The target is a putative acyl carrier protein dehydrase from Flavobacteriia. Its binding site is a stretch of beta sheet with adjoining loops, where exposed isoleucines lie among polar and charged residues, many of them acidic.

Target sequence: MLLNPLEKIVANLPYGDGFKFVDQLLELDEESVIGIYRFRESEYFYKHHFINNPITPGVILIECMAQIGLACLGSYLMRENEGNPQFVFTENHINFLNTVVPETTVIVSAKKEYFRFGKLKVVVQMMDENENKIAEGWMSGMIVNE

The starting design is a helical minibinder of 65 residues: SDFDRWLADVEAGRRRPPERDARVRLRVRERALREYGARGDPENFARVLDQHRRLAAAIARLFPR

This is the structural model for those sequences.
Amino acid sequence: MLLNPLEKIVANLPYGDGFKFVDQLLELDEESVIGIYRFRESEYFYKHHFINNPITPGVILIECMAQIGLACLGSYLMRENEGNPQFVFTENHINFLNTVVPETTVIVSAKKEYFRFGKLKVVVQMMDENENKIAEGWMSGMIVNE
Amino acid sequence: SDFDRWLADVEAGRRRPPERDARVRLRVRERALREYGARGDPENFARVLDQHRRLAAAIARLFPR
């Protein structure tokens, strides 16, 4: 199957299937990224969080936002460099406005605030497919390892 | 929903979105149609189909090519 540039970025993300929260990138350029992910009822954490009441953990929503807003955008920004960069969190400030239940599709948009000296900071938001706001704030990460 | 309000504003001329934003929203609707169709959710399929048709018409009017 032929992969376009955005599909290649998602395919090259350094996450195993159980911890990869990006289905597709919708837009990506030097300044911003928009990506989409469906939280399937089969996700491992729903049988644990919460018992008999599956709700996506807030920390998993943060991870989804980081994989799209930092990892995907950061990989694009580093596309002329050798290696496959990995980003680790340095900071995040996220407000949660609504819960995410199984089979919810989320859309993450992030805009670059700055990228310098290996550190990427983005303003980020997450919405559902009806554009009800789920979470918003900012986050930053640092390039580690090649 | 916030999208329904946004769309109504666009249709009424109260809002003129950037073309990119409108087309991203159209692609989101297209993906939702595939997913609701695949899992057999006809109520949500019909709702999103209506949204898609209305947004496509608004795009054609606002950004003719």

The binder's second helix lies across the sheet, while its N-terminus and third helix meet the target loop E129 to N132. All structures and binding effects here are computed, not measured. Each trial is compared with the parent, the best design so far.

## Trial 1: R47E

What happens when R47E reverses a charge on the binder's third helix?

Result: The variant ranks worse. Binder R47 hydrogen bonds to target N130, whereas glutamate cannot donate that bond and may be repelled by the acidic loop. This is only an inference, since the variant cannot be placed reliably on the target.

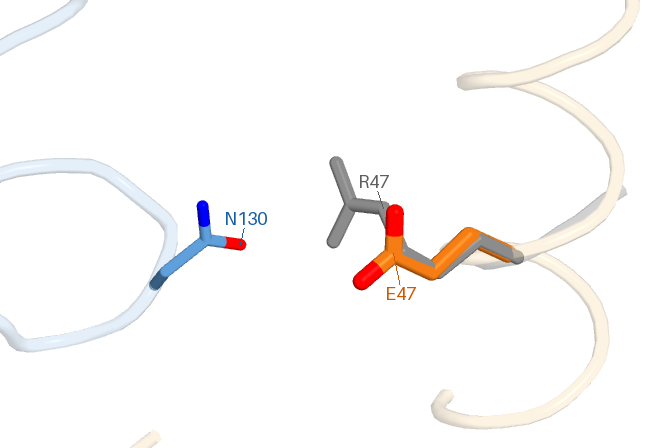
R47E overlaid on the parent's pose near target N130, with the old side chain gray, the new one orange and target residues blue. In every panel, a dashed line is a polar contact in that particular model; the description keeps to bonds found in a majority of the models.

## Trial 2: V28R/R29H

How does the middle of the second helix respond to V28R/R29H?

Result: The pair is predicted to be strongly deleterious. In the parent, V28 rests on target I107 and R29 hydrogen bonds to the backbone of target E129. Arginine may fit poorly against isoleucine, and histidine may fall short of the loop, but the binding mode is uncertain and the effects cannot be separated.

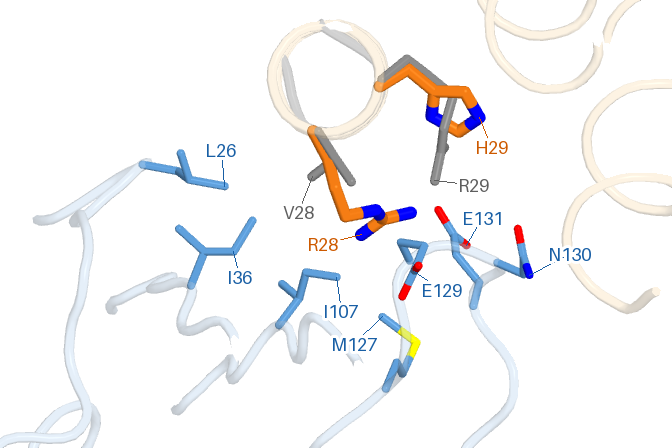
V28R/R29H overlaid on the parent's pose, with target I36, I107 and E129 among the residues drawn.

## Trial 3: R47L

What if binder position 47 becomes hydrophobic, through R47L?

Result: This is expected to reduce affinity, and no dependable pose emerges. Leucine adds no negative charge, so the simplest reading of both mutations here is that arginine itself contributes, perhaps through its bond to target N130.

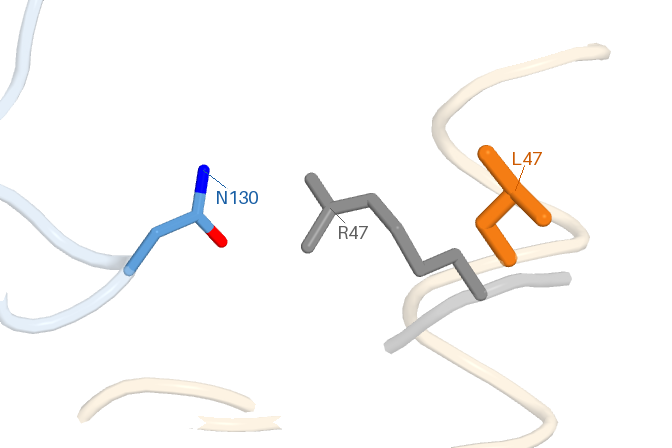
R47L beside target N130.

## Trial 4: V24Y/E35W

What comes of placing aromatic rings on the second helix with V24Y/E35W?

Result: The design ranks far worse. The parent's V24 sits against target E27 and I34, and its E35 forms a salt bridge with target R38. Crowding and the lost charge pair are both plausible causes, though the variant's placement is too uncertain to tell.

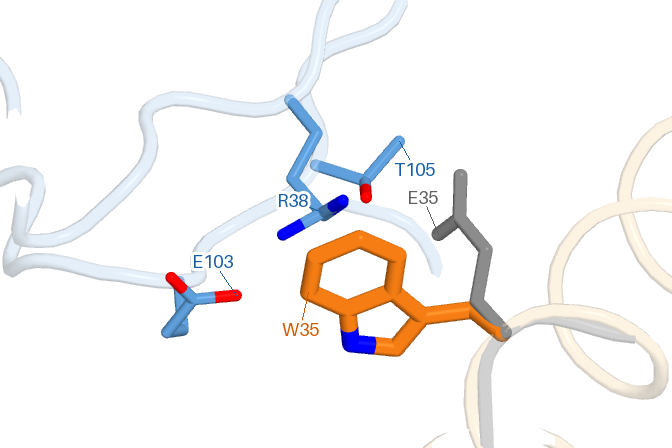
E35W overlaid on the parent's pose near target R38, E103 and T105.

## Trial 5: R20K/R25A

How does the binder fare when R20K/R25A replaces arginines early in the second helix?

Result: A large loss of affinity is predicted. Binder R20 pairs with target E27 and D29, and binder R25 with target E131. Lysine keeps the charge with less reach, while alanine cannot form a salt bridge at all. The variant has no trustworthy pose, and neither mutation's share is known.

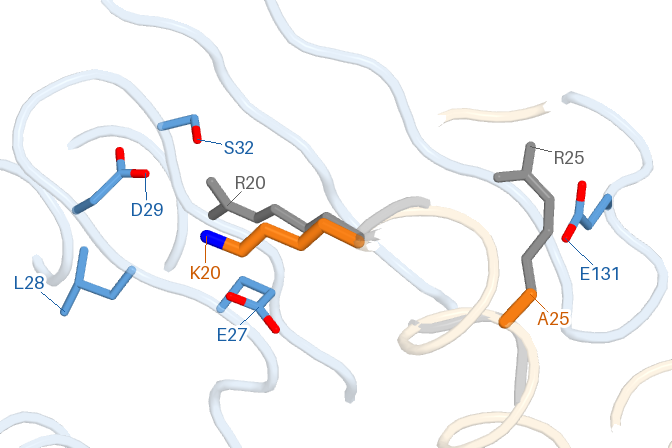
R20K/R25A overlaid on the parent's pose near target E27, D29, S32 and E131.

## Trial 6: R31F

What does R31F do by exchanging a charge for a ring, midway along the second helix?

Result: It ranks far better and becomes the parent. Arginine forms a salt bridge with target D23, hydrogen bonds to Q24 and touches I36. Phenylalanine gives up the polar bonds and lies against target D23, I36, R38 and T105, suggesting that this patch favors a broad nonpolar cover. Elsewhere, binder R34 takes over bonding to target Q24, binder R20 gains a hydrogen bond to target S32, and binder E35 settles against target R38.

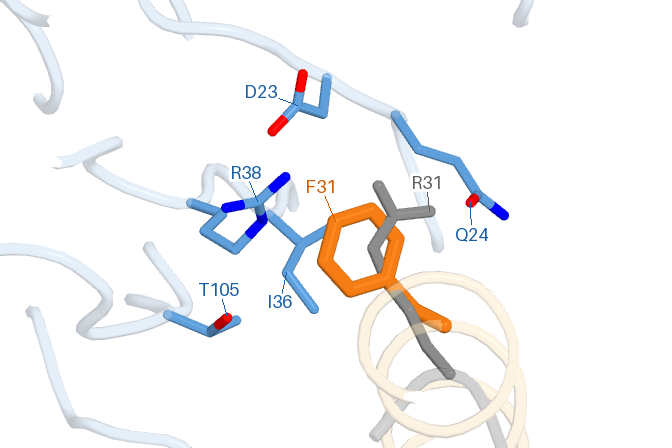
R31F among target D23, Q24, I36, R38 and T105.

## Trial 7: A32L

Next door, what follows from lengthening the side chain with A32L?

Result: The mutation is expected to enhance affinity and is carried forward. Alanine only grazes target E129, whereas leucine nestles against both T105 and E129. It probably fills spare room at the interface, although binder F31 loses contact with target R38.

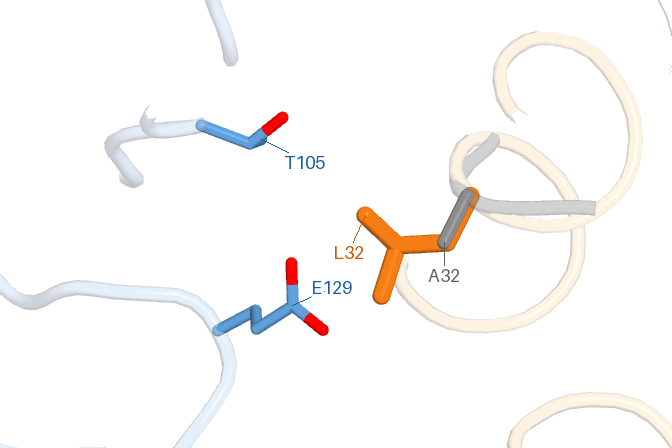
A32L beside target T105 and E129.

## Trial 8: V28W

One helical turn back, what is the effect of enlarging valine with V28W?

Result: Predicted affinity falls sharply. Valine sits on target I36 and I107, and tryptophan extends further to L26, D128, E129 and E131. However, binder E35 loses its salt bridge to target R40, and binder Y36 and R47 lose contacts with target E129. The ring seems to make room for itself at the expense of the wider interface.

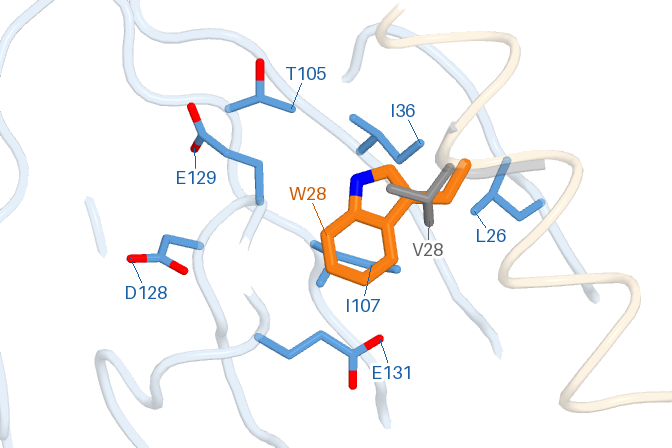
V28W with target residues including L26, I36, I107 and E129.

## Trial 9: V28E

How does a charged side chain, V28E, compare with valine?

Result: It ranks far worse. Glutamate touches target L26 and I107 but leaves I36, and its charge lies near target E131. Together with the other variants at this position, this suggests a need for something both compact and nonpolar.

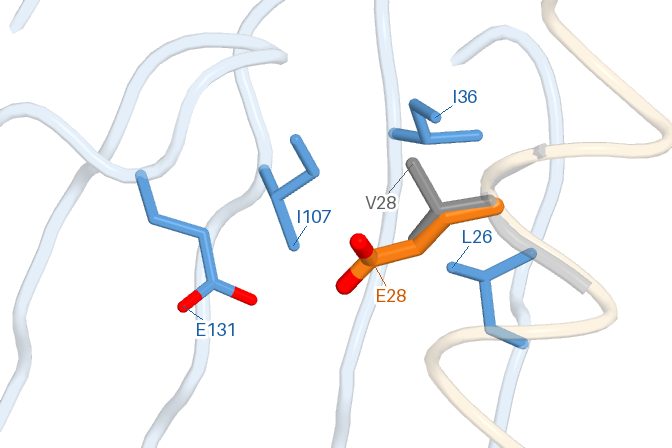
V28E among target L26, I36, I107 and E131.

## Trial 10: R39L

What does R39L change at the far end of the second helix?

Result: It is predicted to be neutral, so the parent stays. Arginine forms a salt bridge with target E103 but sits near the positive target R38. Leucine keeps only the packing against R38, so losing an attraction and a repulsion may roughly cancel.

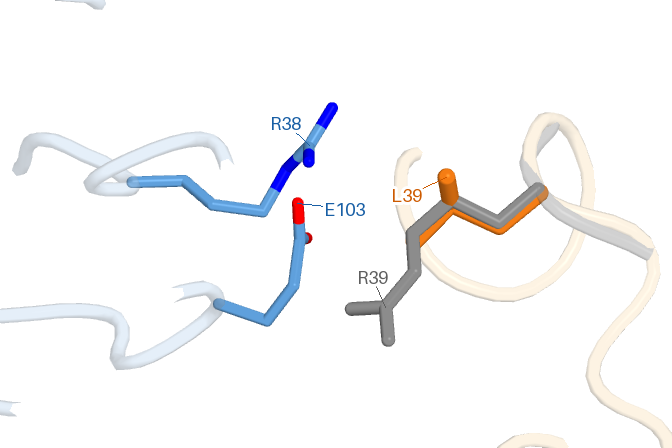
R39L beside target R38 and E103.

## Trial 11: L32Y

How does binder position 32 respond to an aromatic residue, L32Y?

Result: The mutation is predicted to be strongly deleterious. Tyrosine meets target T105 and E129 just as leucine does, while binder R39 stops packing against target E103. These contacts do not explain so large a drop, though the ring may be too bulky.

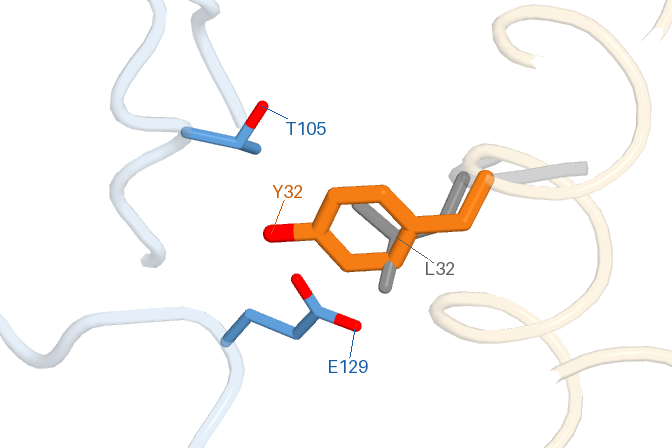
L32Y beside target T105 and E129.

## Trial 12: R20K

What does the charge-conserving R20K do on its own?

Result: The variant ranks worse. Lysine still touches target E27, but its salt bridge goes to D29 instead, and the hydrogen bond to S32 disappears. Binder Y36 and R47 also lose interactions with target E129. Arginine's forked tip probably offers a bonding geometry that charge alone cannot replace.

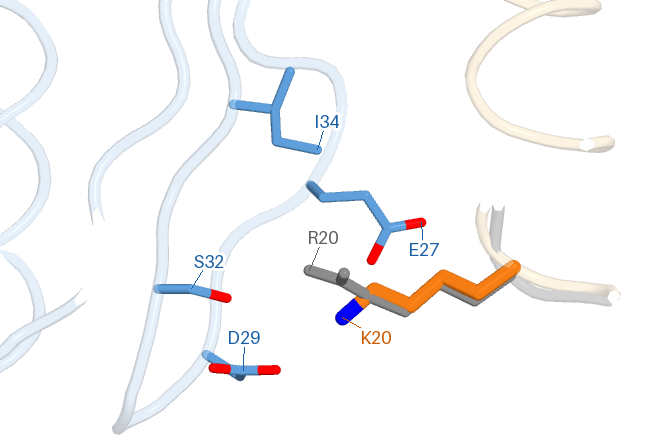
R20K among target E27, D29, S32 and I34.

## Trial 13: D2N

At the start of the first helix, what happens when D2N turns an acid into an amide?

Result: The ranking is essentially unchanged, and the parent is retained. Aspartate simply leans on target E131. Asparagine keeps that contact and adds hydrogen bonds to target N132 and the backbones of N130 and E131, while binder E35 loses its packing on target R38. The new bonds may do little more than replace bonds to water.

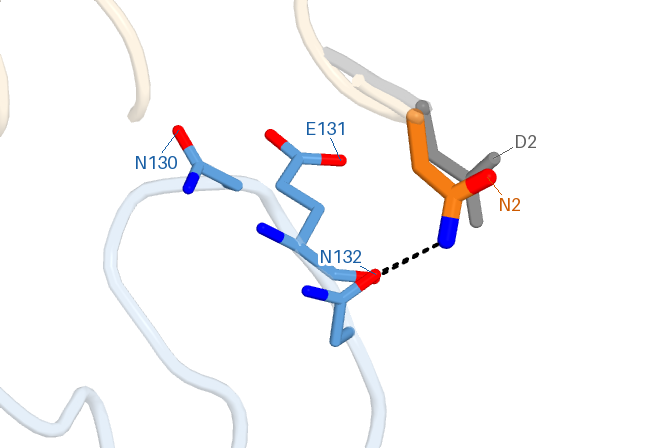
D2N beside target N130, E131 and N132.

## Trial 14: E35Y

Late in the second helix, how does E35Y fare?

Result: It is expected to reduce affinity. Glutamate forms salt bridges with target R38 and R40. Tyrosine stays against R38 and hydrogen bonds to target E103, while neighboring binder side chains shift their contacts around R38. The lost charge pairing probably outweighs these gains, consistent with the earlier variant containing E35W.

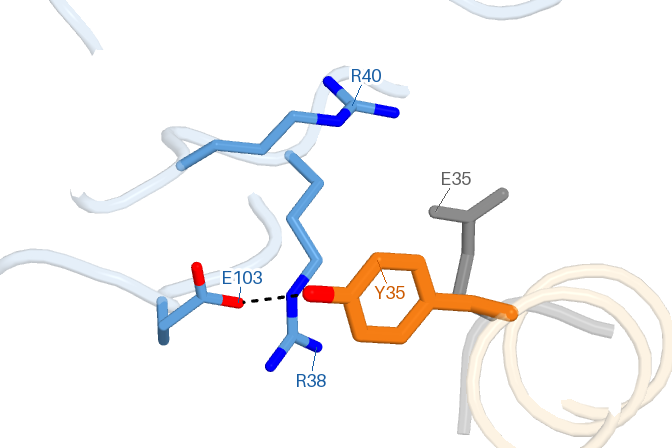
E35Y among target R38, R40 and E103.

## Trial 15: D2N/R39L

What happens when D2N/R39L combines mutations from distant parts of the binder?

Result: The combination ranks better and becomes the parent. Binder N2 again hydrogen bonds to the target loop N130 to N132, and L39 rests on target R38, shedding both arginine's repulsion there and its salt bridge to E103. Each mutation alone is predicted to be neutral, so small gains may be adding up. The contacts show no direct link between them.

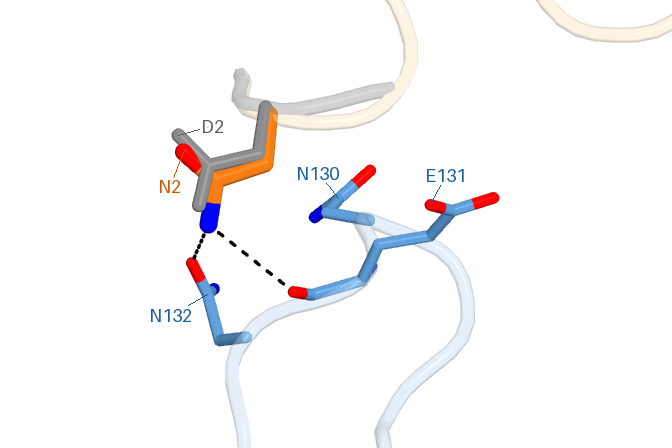
D2N in the double mutant, beside target N130, E131 and N132.

## Trial 16: L62M

What is the effect of L62M, near the end of the third helix?

Result: It is predicted to be neutral and is not kept. Neither leucine nor methionine makes lasting contact with the target, which probably explains the indifference.

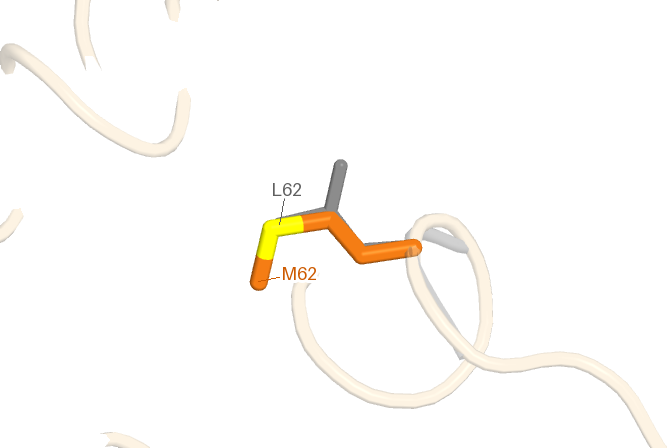
L62M, with no target residue close enough to be drawn.

## What the target wants

The best design overall carries D2N/R31F/A32L/R39L and ranks far better than the start: SNFDRWLADVEAGRRRPPERDARVRLRVREFLLREYGALGDPENFARVLDQHRRLAAAIARLFPR

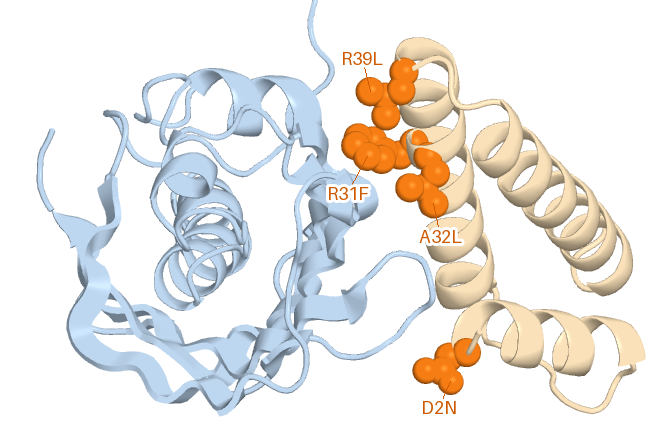
The final complex, with the target pale blue, the binder pale orange and side chains that differ from the start as orange spheres.

The predictions favor a helix with a fitted nonpolar center over target I36, T105 and I107: compact valine at binder position 28, phenylalanine at 31 and leucine at 32. Around it they favor complementary charges, with binder R20 facing target E27 and D29, binder E35 facing target R38 and R40, and binder R47 facing target E129. Binder V24, R25 and R29 also look worth keeping, though they are tested only in pairs. Asparagine at 2 and leucine at 39 are favored together.

The predictions disfavor bulk or charge at 28, tyrosine at 32, an aromatic residue in place of the acid at 35, and the tested replacements for arginine at 20 and 47, even lysine at 20.